# Fitting a minibinder to chicken guanylyl cyclase-activating protein 2

Guanylyl cyclase-activating protein 2, here from Gallus gallus, is a calcium sensor of retinal photoreceptors. The site considered is a mostly helical surface where hydrophobic side chains lie among charged residues and neighboring loops.

Target sequence: GQQFTNAEGEQTEIDVAELQEWYKKFVVECPSGTLFMHEFKRFFGVQDNHEAAEYIENMFRAFDKNGDNTIDFLEYVAALNLVLRGKLEHKLRWTFKVYDKDGNGCIDKPELLEIVESIYKLKKVCRSEVEERTPLLTPEEVVDRIFQLVDENGDGQLSLDEFIDGARKDKWVMKMLQMDVNPGGWISEQRRKSALF

Starting binder, a 64-residue minibinder: QSEEEYRRLKRRRRFLVRRINKLLEELVEVDDPKERREIKRMISELMEELMRVQRMIIEIERQQ

The two are predicted to dock like this:
Amino acid sequence: GQQFTNAEGEQTEIDVAELQEWYKKFVVECPSGTLFMHEFKRFFGVQDNHEAAEYIENMFRAFDKNGDNTIDFLEYVAALNLVLRGKLEHKLRWTFKVYDKDGNGCIDKPELLEIVESIYKLKKVCRSEVEERTPLLTPEEVVDRIFQLVDENGDGQLSLDEFIDGARKDKWVMKMLQMDVNPGGWISEQRRKSALF
Amino acid sequence: QSEEEYRRLKRRRRFLVRRINKLLEELVEVDDPKERREIKRMISELMEELMRVQRMIIEIERQQ
């Protein structure tokens, strides 16, 4: 991928401690070298939260190339790294690919709404509300704003290039679409809850 | 001596992290199974070295 930000090193680096933790957990819990959907959801801590699980499930399906309902550890790490730490452009391209149901290079308002709703639900589970004020806009309002800013034809369809261009030029759209969650913190928190049992 | 080794290890760590991230990005985009297996093999080797380098760095930092 091409670089479009000047902070690539800071935004794309895997936390070494997180990588070590993920590797240790994977070796212990998944000796087969592959993960099923329910195990994948457990690593994100969303196994008991159907609202937050939708994005994670779509991510799993995008990596399950064989359709055998498994992904390997490195595919899991790649998904985690891309969605949560990747450059904005790479996140948007992959997210677009996952939600472009027709494969036609365009998304419509319902598809974009699914994306924004999934991001909101995931951010809510993964982030402290104290760090960020409640968004001023609902998912529907964010979608409408994006389309108004970037749908040059007014046809209710966005190409990938329109989506990326809009996201880069509008800091509200960028902020809403950045998933700057800490999966290490997420995993550690779920482990502590489990250990209490 | 020890300080020079520490700086060398930190430079190596940055290099390994950047290269691993690049390969992870490629893994998302590549569909060919043979090419994917090769990318995974390279990531695995770099991750093992990264873990060794990280342990060395931590040991030096504990001595300070």
């Amino acid at each position: 991928g091409q670089q479009f930000t000047n902070a690539e090193g800071e935004q794309t680096e895997i936390d070494v401690a997180e990588l070590q933790e993920w590797y240790k957990k994977f070796v212990v819990e998944c000796p087969s070298g592959t993960l099923f959907m329910h195990e994948f959801k457990r690593f994100f801590g969303v196994q008991d939260n159907h609202e937050a699980a939708e994005y994670i499930e779509n991510m799993f399906r995008a990596f399950d190339k064989n359709g055998d309902n498994t992904i390997d550890f490195l595919e899991y790490v790649a998904a985690l790294n891309l969605v949560l730490r990747g450059k904005l452009e790479h996140k948007l391209r992959w997210t677009f690919k996952v939600y472009d149901k027709d494969g036609n290079g365009c998304i419509d308002k319902p598809e974009l709404l699914e994306i924004v709703e999934s991001i909101y639900k995931l951010k809510k589970v993964c982030r402290s509300e104290v760090e960020e004020r409640t968004p001023l806009l609902t998912p529907e309002e964010v979608v409408d704003r994006i389309f108004q800013l970037v749908d040059e034809n007014g046809d209710g369809q966005l190409s990938l290039d329109e989506f990326i261009d809009g996201a880069r030029k509008d800091k509200w759209v960028m902020k809403m679409l950045q998933m700057d969650v800490n999966p290490g913190g997420w995993i550690s928190e779920q482990r502590r809850k489990s250990a209490l049992f | 001596q020890s300080e020079e080794e520490y700086r060398r290890l930190k430079r190596r760590r940055r290099f390994l992290v950047r290269r691993i991230n690049k390969l992870l990005e490629e893994l998302v985009e590549v569909d060919d199974p043979k090419e994917r297996r090769e990318i995974k093999r390279m990531i695995s080797e770099l991750m093992e070295e990264l873990m060794r380098v990280q342990r060395m760095i931590i040991e030096i930092e504990r001595q300070q």

All structures and outcomes here come from a model that predicts structure, and none has been tested experimentally.

At the start, the binder's first helix lays Leu24, Leu27 and Val28 against a target patch that includes Leu74, Val77, Ala78 and Trp94. Its second helix forms salt bridges through Arg36 and Lys40, then runs toward target Leu19 and Gln20. Mutations are always in the binder. Each candidate is compared with its parent, the best design so far, and its mutations carry forward only if it ranks higher.

## The contact faces of the two helices

What does p.Arg13Met do in the first helix? Predicted affinity falls. Arg13 only grazes target Val16, and the candidate cannot be placed reliably on the target, so the contacts leave the cost of removing this charge unexplained.

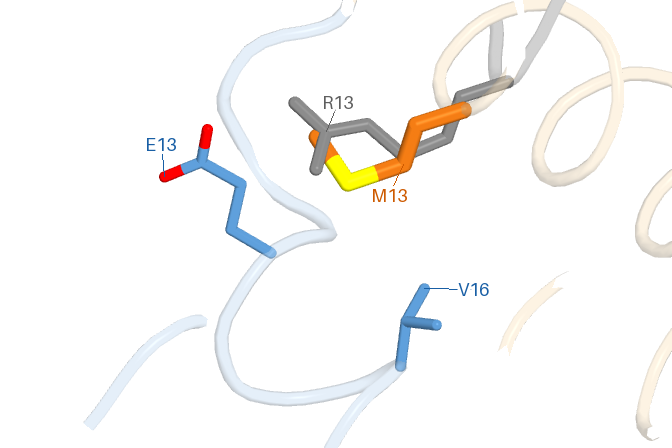
The p.Arg13Met site is shown with the old side chain in gray, the new one in orange, and target Glu13 and Val16 in blue. Each close-up shows one of several predicted models, with close polar atoms joined by dashes; the description keeps to bonds found in a majority of the models.

How does p.Ile43Leu fare in the second helix? It ranks about level with the parent. Ile43 rests against target Leu74. Leucine offers the same hydrophobic bulk with different branching, which may be why it is tolerated, though its placement is uncertain.

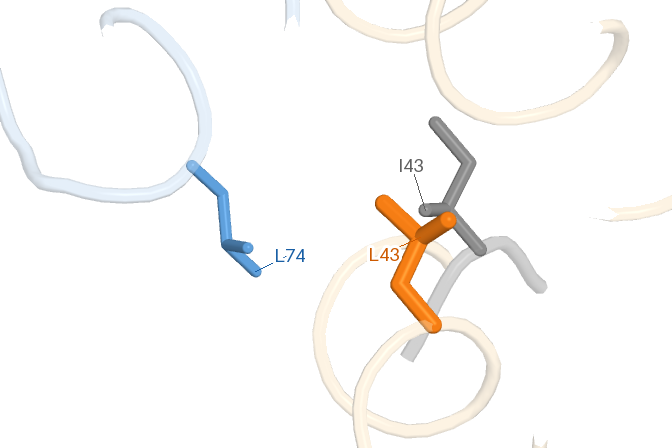
Target Leu74 is drawn beside p.Ile43Leu.

What follows from combining p.Lys22Ser, p.Leu27Phe and p.Met47Phe? The set is computed to be unfavorable. Lys22 has no lasting partner, but Leu27 meets target Leu74 and Glu75, and Met47 meets target Leu19. Rigid rings may fit these places poorly, although without a dependable model of the complex no single mutation can be blamed.

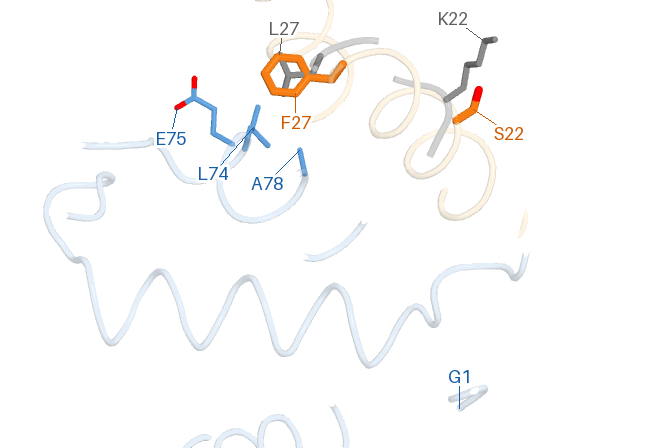
Here p.Leu27Phe and p.Lys22Ser appear with target Gly1, Leu74, Glu75 and Ala78.

Do p.Asn21Thr and p.Gln54Asn, one in each helix, alter the ranking? It stays about the same. In the parent, Asn21 hydrogen-bonds to target Asn81, while Gln54 skims target Val16 and Gln20. Both replacements remain polar, but the prediction is too unsure to assign them partners.

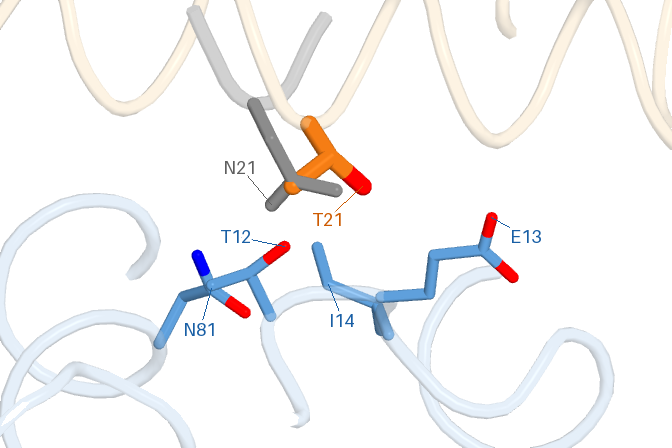
Target Thr12, Glu13, Ile14 and Asn81 are shown around p.Asn21Thr.

Where does a candidate with p.Leu24Met, p.Leu27Phe and p.Met51Thr rank? It ranks lower. All three original side chains make packing contacts: Leu24 with target Val77 and Ala78, Leu27 with target Leu74 and Glu75, and Met51 with target Gln20. Reshaping them together may spoil the fit, but no trustworthy bound arrangement emerges to show how.

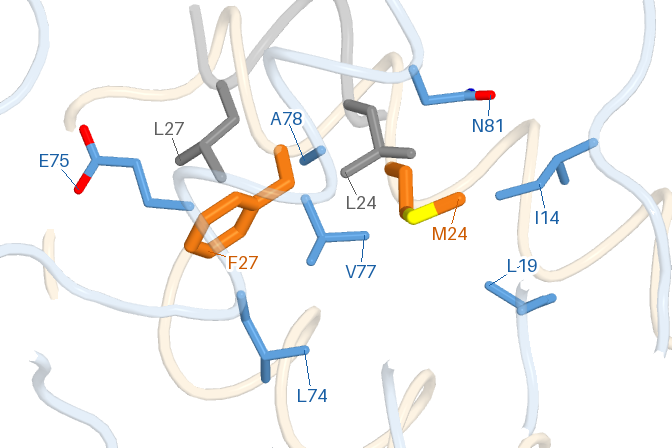
This view places p.Leu24Met and p.Leu27Phe among target residues including Leu74, Glu75, Val77 and Ala78.

What if p.Asn21Thr comes with p.Leu50Ile and p.Arg55Asp? Predicted affinity rises, and this candidate becomes the parent. Thr21 gives up the hydrogen bond to target Asn81 for glancing contacts, and binder Val28 leaves target Leu82. On the second helix, however, Ile50 packs against target Val16, where leucine only brushed target Leu19. Asp55 hydrogen-bonds to target Gln20, whereas arginine had no regular partner. These second-helix contacts plausibly supply the gain, though neither mutation is tested alone.

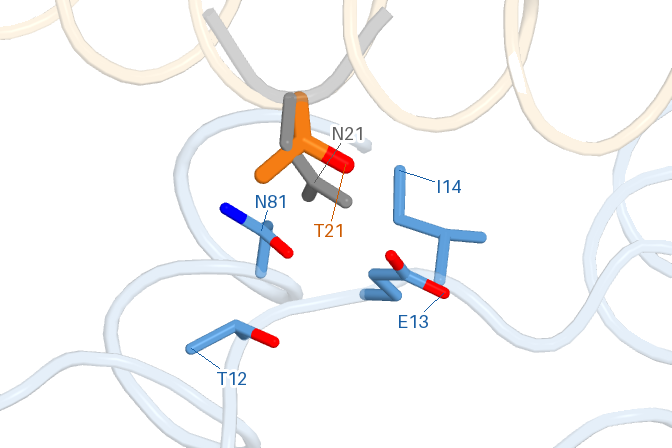
The p.Asn21Thr mutation is seen with target Thr12, Glu13, Ile14 and Asn81.

## Around the binder's connecting loop and along its helices

How does the new parent respond to p.Tyr6Gln and p.Arg36Ile? Predicted affinity is essentially unchanged. Position 6 makes no sustained contact either way. Arg36 forms a salt bridge with target Glu75 but also lies against the positive target Lys65. Isoleucine removes both attraction and repulsion, which may roughly cancel.

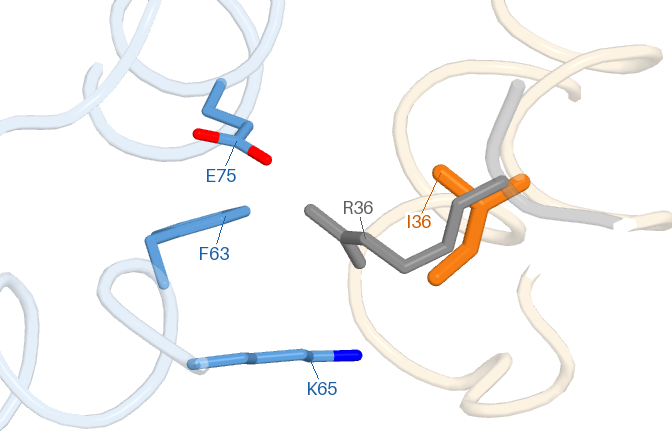
Target Phe63, Lys65 and Glu75 accompany p.Arg36Ile.

What is the combined effect of p.Glu29Asp, p.Ser44Thr and p.Met47Ile? It is computed to be neutral, so none is kept. Asp29 trades a backbone hydrogen bond with target Lys97 for a hydrogen bond with target His90. Position 44 still just reaches target Leu74, while position 47 shifts from target Leu19 and Phe73 to Tyr23. Binder Val28 also loses target Trp94, so gains and losses may offset.

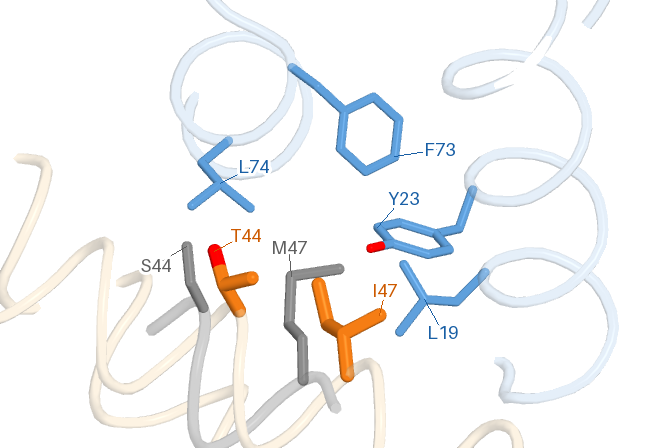
Both p.Met47Ile and p.Ser44Thr are drawn with target Leu19, Tyr23, Phe73 and Leu74.

How do p.Tyr6Leu, p.Glu25Asn and p.Arg36Ile perform together? The ranking hardly moves. Leu6 finds no stable contact, and Ile36 again forfeits the salt bridge to target Glu75. Position 25 exchanges packing against target His90 for hydrogen bonds to target Gln11 and Asn81. The binder gains backbone hydrogen bonds with target Lys65, but its Val28 leaves target Phe63 and Trp94, perhaps canceling the benefit.

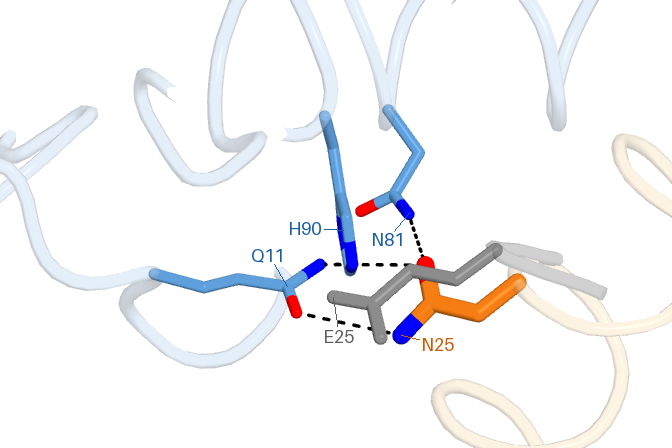
The close-up shows p.Glu25Asn with target Gln11, Asn81 and His90.

What does p.Glu29Asp do alone, at the end of the first helix? It is predicted to improve binding and is carried forward. Glu29 makes a backbone hydrogen bond to target Lys97, whereas Asp29 both hydrogen-bonds to and packs against target His90. The shorter side chain probably holds its carboxylate at a better distance from that ring. Its earlier companions at positions 44 and 47 appear to have masked the benefit.

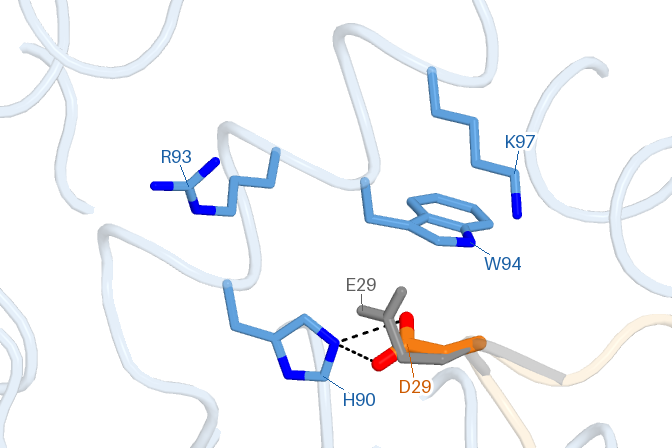
Target His90, Arg93, Trp94 and Lys97 are displayed around p.Glu29Asp.

What happens with p.Lys40Leu and p.Ile58Asn in the second helix? Predicted affinity falls sharply. Lys40 forms salt bridges with target Asp72 and Glu75 while lying against target Leu74. Leucine cannot pair with either acid. Since Ile58 scarcely reaches target Gln20, losing the lysine is the likelier cause, although the mutations are not separated and the candidate's position on the target is unresolved.

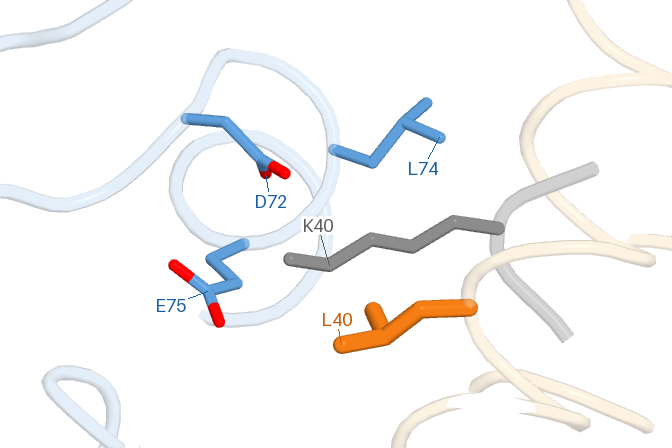
The p.Lys40Leu site appears with target Asp72, Leu74 and Glu75.

## The hydrophobic patches and their polar borders

Does pairing p.Met47Ile with p.Met51Trp make a difference? Very little: the candidate ranks alongside its parent. Trp51 covers target Leu19, Gln20 and Tyr23 as methionine does, so a ring apparently has room there. Ile47 makes only faint contacts where Met47 packs against target Leu19 and Phe73. Binder Asp55 loses its hydrogen bond to target Gln20, while binder Arg18 picks up the target's amino terminus.

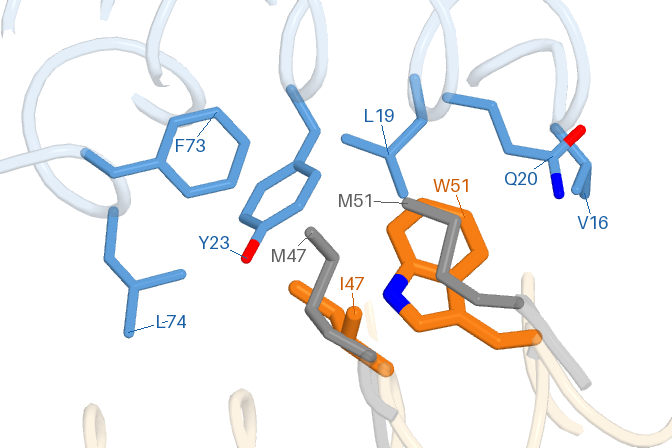
Here p.Met51Trp and p.Met47Ile are shown with target residues including Leu19, Gln20, Tyr23 and Phe73.

What about p.Asp29Asn with p.Met51Tyr? This pair is predicted to impair binding. Uncharged Asn29 loses target His90 and makes a backbone hydrogen bond to target Lys97. Tyr51 keeps target Gln20 but loses Leu19 and Tyr23, and the hydrogen bond from binder Asp55 disappears. Either the missing charge or a poorly accommodated hydroxyl could be responsible.

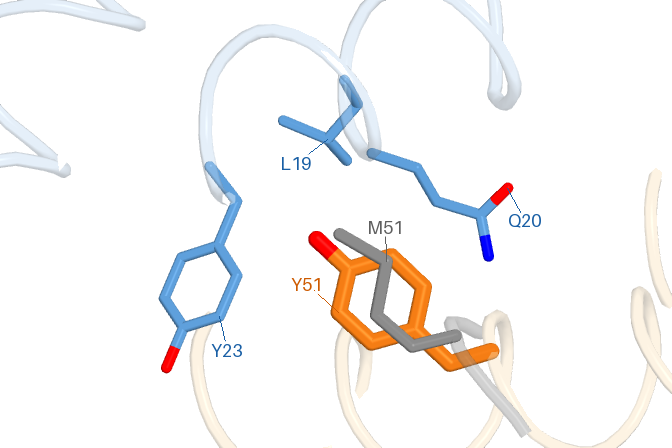
Target Leu19, Gln20 and Tyr23 frame p.Met51Tyr.

How do p.Arg18Lys and p.Arg36Tyr affect predicted affinity? It holds roughly steady. Lys18 touches target Glu13 without arginine's salt bridge. Tyr36 lies against target Lys65 and Glu75, replacing the salt bridge to the latter with a hydrogen bond. Relief of charge repulsion may balance the losses, which include binder Leu27's packing and the bridge from binder Asp31 to target Lys65.

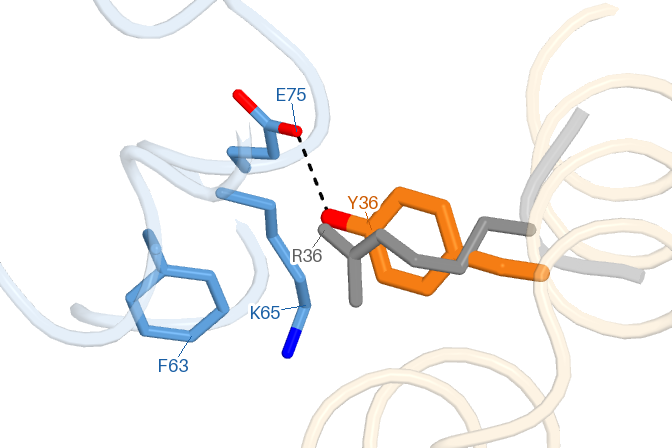
The p.Arg36Tyr mutation is pictured with target Phe63, Lys65 and Glu75.

What comes of p.Leu24Met and p.Met47Val at the center of the interface? Predicted affinity is lower. Met24 retains target Val77 and Ala78 and adds Asn81, while the shorter Val47 retains target Leu19 but loses Phe73. Reduced reach at 47 or added flexibility at 24 may be the cost. Both candidates carrying Met24 rank lower, but neither isolates it.

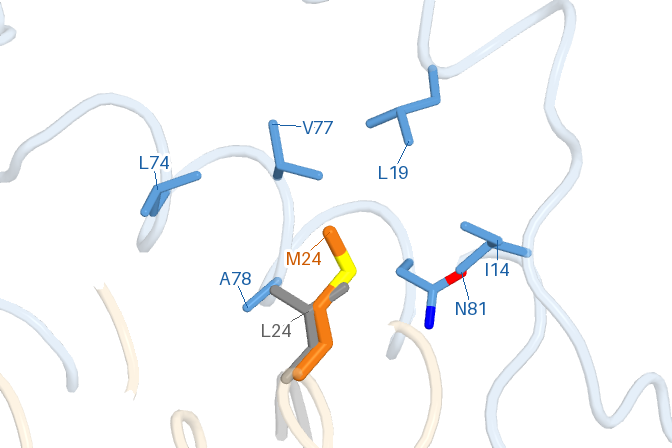
Target residues including Val77, Ala78 and Asn81 are drawn around p.Leu24Met.

## Facing the target's amino-terminal loop and helix

How does p.Thr21Met compare with the parent? It is computed to be unfavorable. Thr21 lightly touches target Gln11, Ile14 and Asn81, whereas methionine packs against target Glu13 and Ile14. Meanwhile, binder Met47 and Met51 both lose target Leu19. The longer side chain may gain local contact by displacing the other helix from its hydrophobic partner.

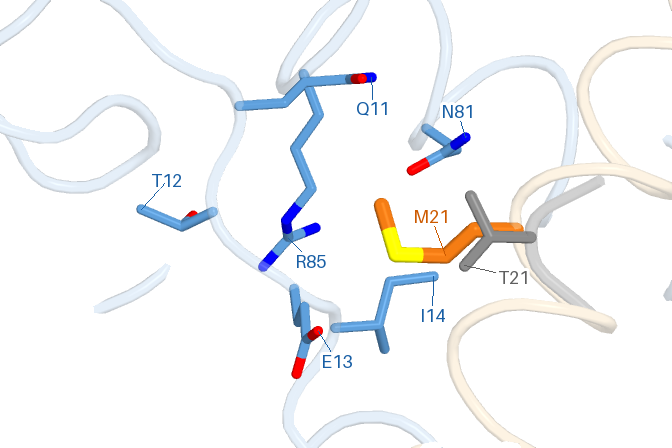
This view shows p.Thr21Met with target residues including Gln11, Glu13, Ile14 and Asn81.

What results from p.Met51Phe together with p.Gln54Asn? The candidate ranks higher and becomes the parent. Phe51 preserves packing against target Leu19, Gln20 and Tyr23 with a rigid, nonpolar ring. Asn54 stays against target Val16 and adds a hydrogen bond to target Gln20, while binder Thr21 gains one to the backbone of target Ile14. Either mutation could contribute. Asn54 belongs to an earlier neutral pair, so any benefit from it may depend on its neighbors.

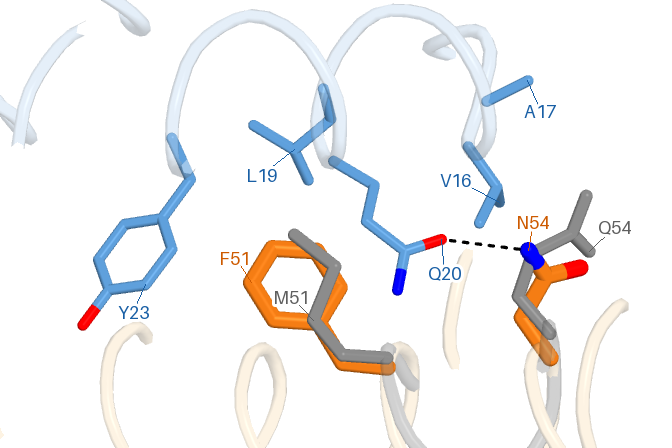
Both p.Met51Phe and p.Gln54Asn appear with target Val16, Ala17, Leu19, Gln20 and Tyr23.

Which way does p.Val17Ala, in the first helix, move predicted affinity? It rises slightly, and the mutation is kept. Valine presses against target Glu13, while alanine merely brushes target Glu13, Ile14 and Val16. Binder Arg18 and Thr21 now pack against that glutamate, suggesting that a smaller side chain lets its neighbors settle closer to the loop.

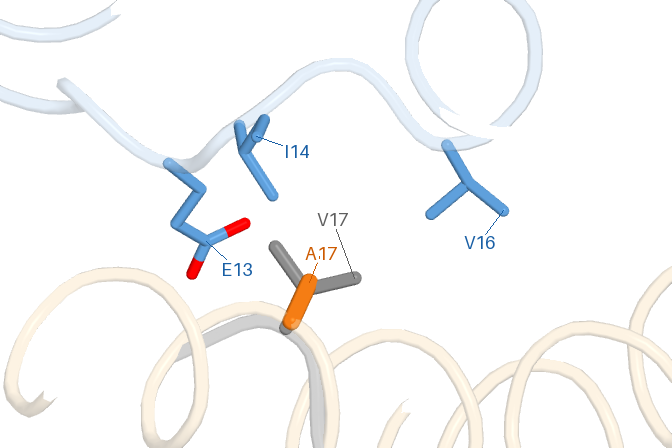
Target Glu13, Ile14 and Val16 are shown beside p.Val17Ala.

What do p.Arg14Ser and p.Lys22Arg do along the same helix? They are computed to be about neutral and are not retained. Ser14 hydrogen-bonds to target Glu13, which Arg14 hardly reaches, and position 22, previously without a steady partner, forms a salt bridge with target Glu8. Binder Thr21 loses its packing against target Glu13. The new polar contacts may add little because water competes for them.

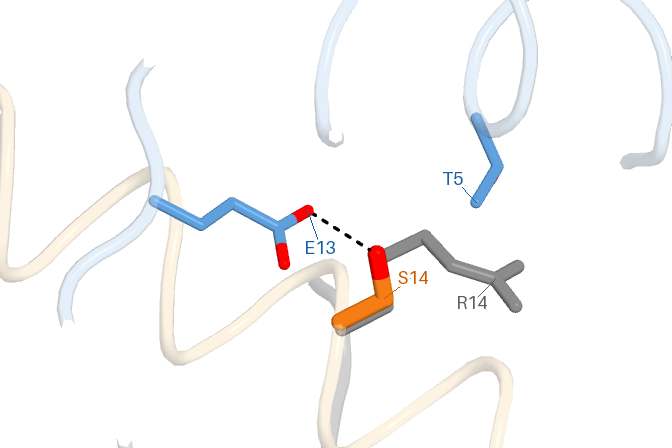
The p.Arg14Ser site is drawn with target Thr5 and Glu13.

## The interface as a whole

The best design overall carries p.Val17Ala, p.Asn21Thr, p.Glu29Asp, p.Leu50Ile, p.Met51Phe, p.Gln54Asn and p.Arg55Asp. It ranks far higher than the start, and its interface is predicted with moderate confidence.

Final sequence: QSEEEYRRLKRRRRFLARRITKLLEELVDVDDPKERREIKRMISELMEEIFRVNDMIIEIERQQ

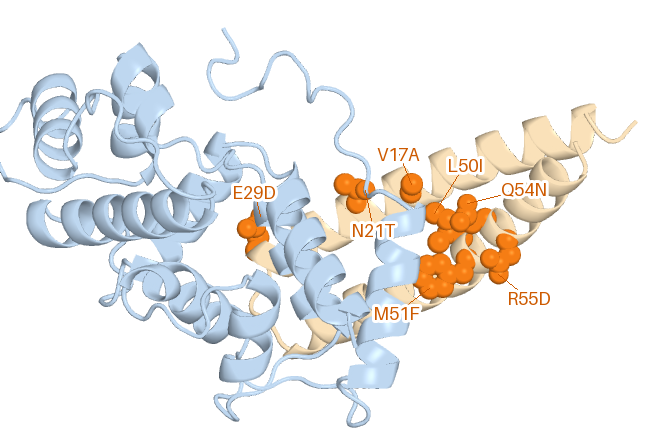
The whole final complex shows the target in pale blue, the binder in pale orange, and side chains that differ from the start as orange spheres.

The predictions favor a hydrophobic center of aliphatic side chains. Binder Leu24, Leu27, Val28 and Ile43 cover the patch around target Leu74, Val77, Ala78 and Trp94, with leucine tolerated at 43. Binder Met47, Ile50 and Phe51 extend this surface over target Val16, Leu19, Tyr23 and Phe73.

Around that center, they favor a positive Lys40 facing target Asp72 and Glu75, a short acidic Asp29 at target His90, and short hydrogen-bonding residues at 54 and 55 facing target Gln20. Small side chains at binder positions 17 and 21 suit the target's amino-terminal loop. Binder positions 6 and 36 appear permissive.

The predictions argue against methionine at binder positions 13 and 21 and, most strongly, against the pair that removes Lys40. Met24, Phe27, Asn29, phenylalanine or valine at 47, and threonine or tyrosine at 51 also warrant caution, although each is seen only alongside other mutations. Added contacts often bring no predicted gain when existing packing is lost elsewhere.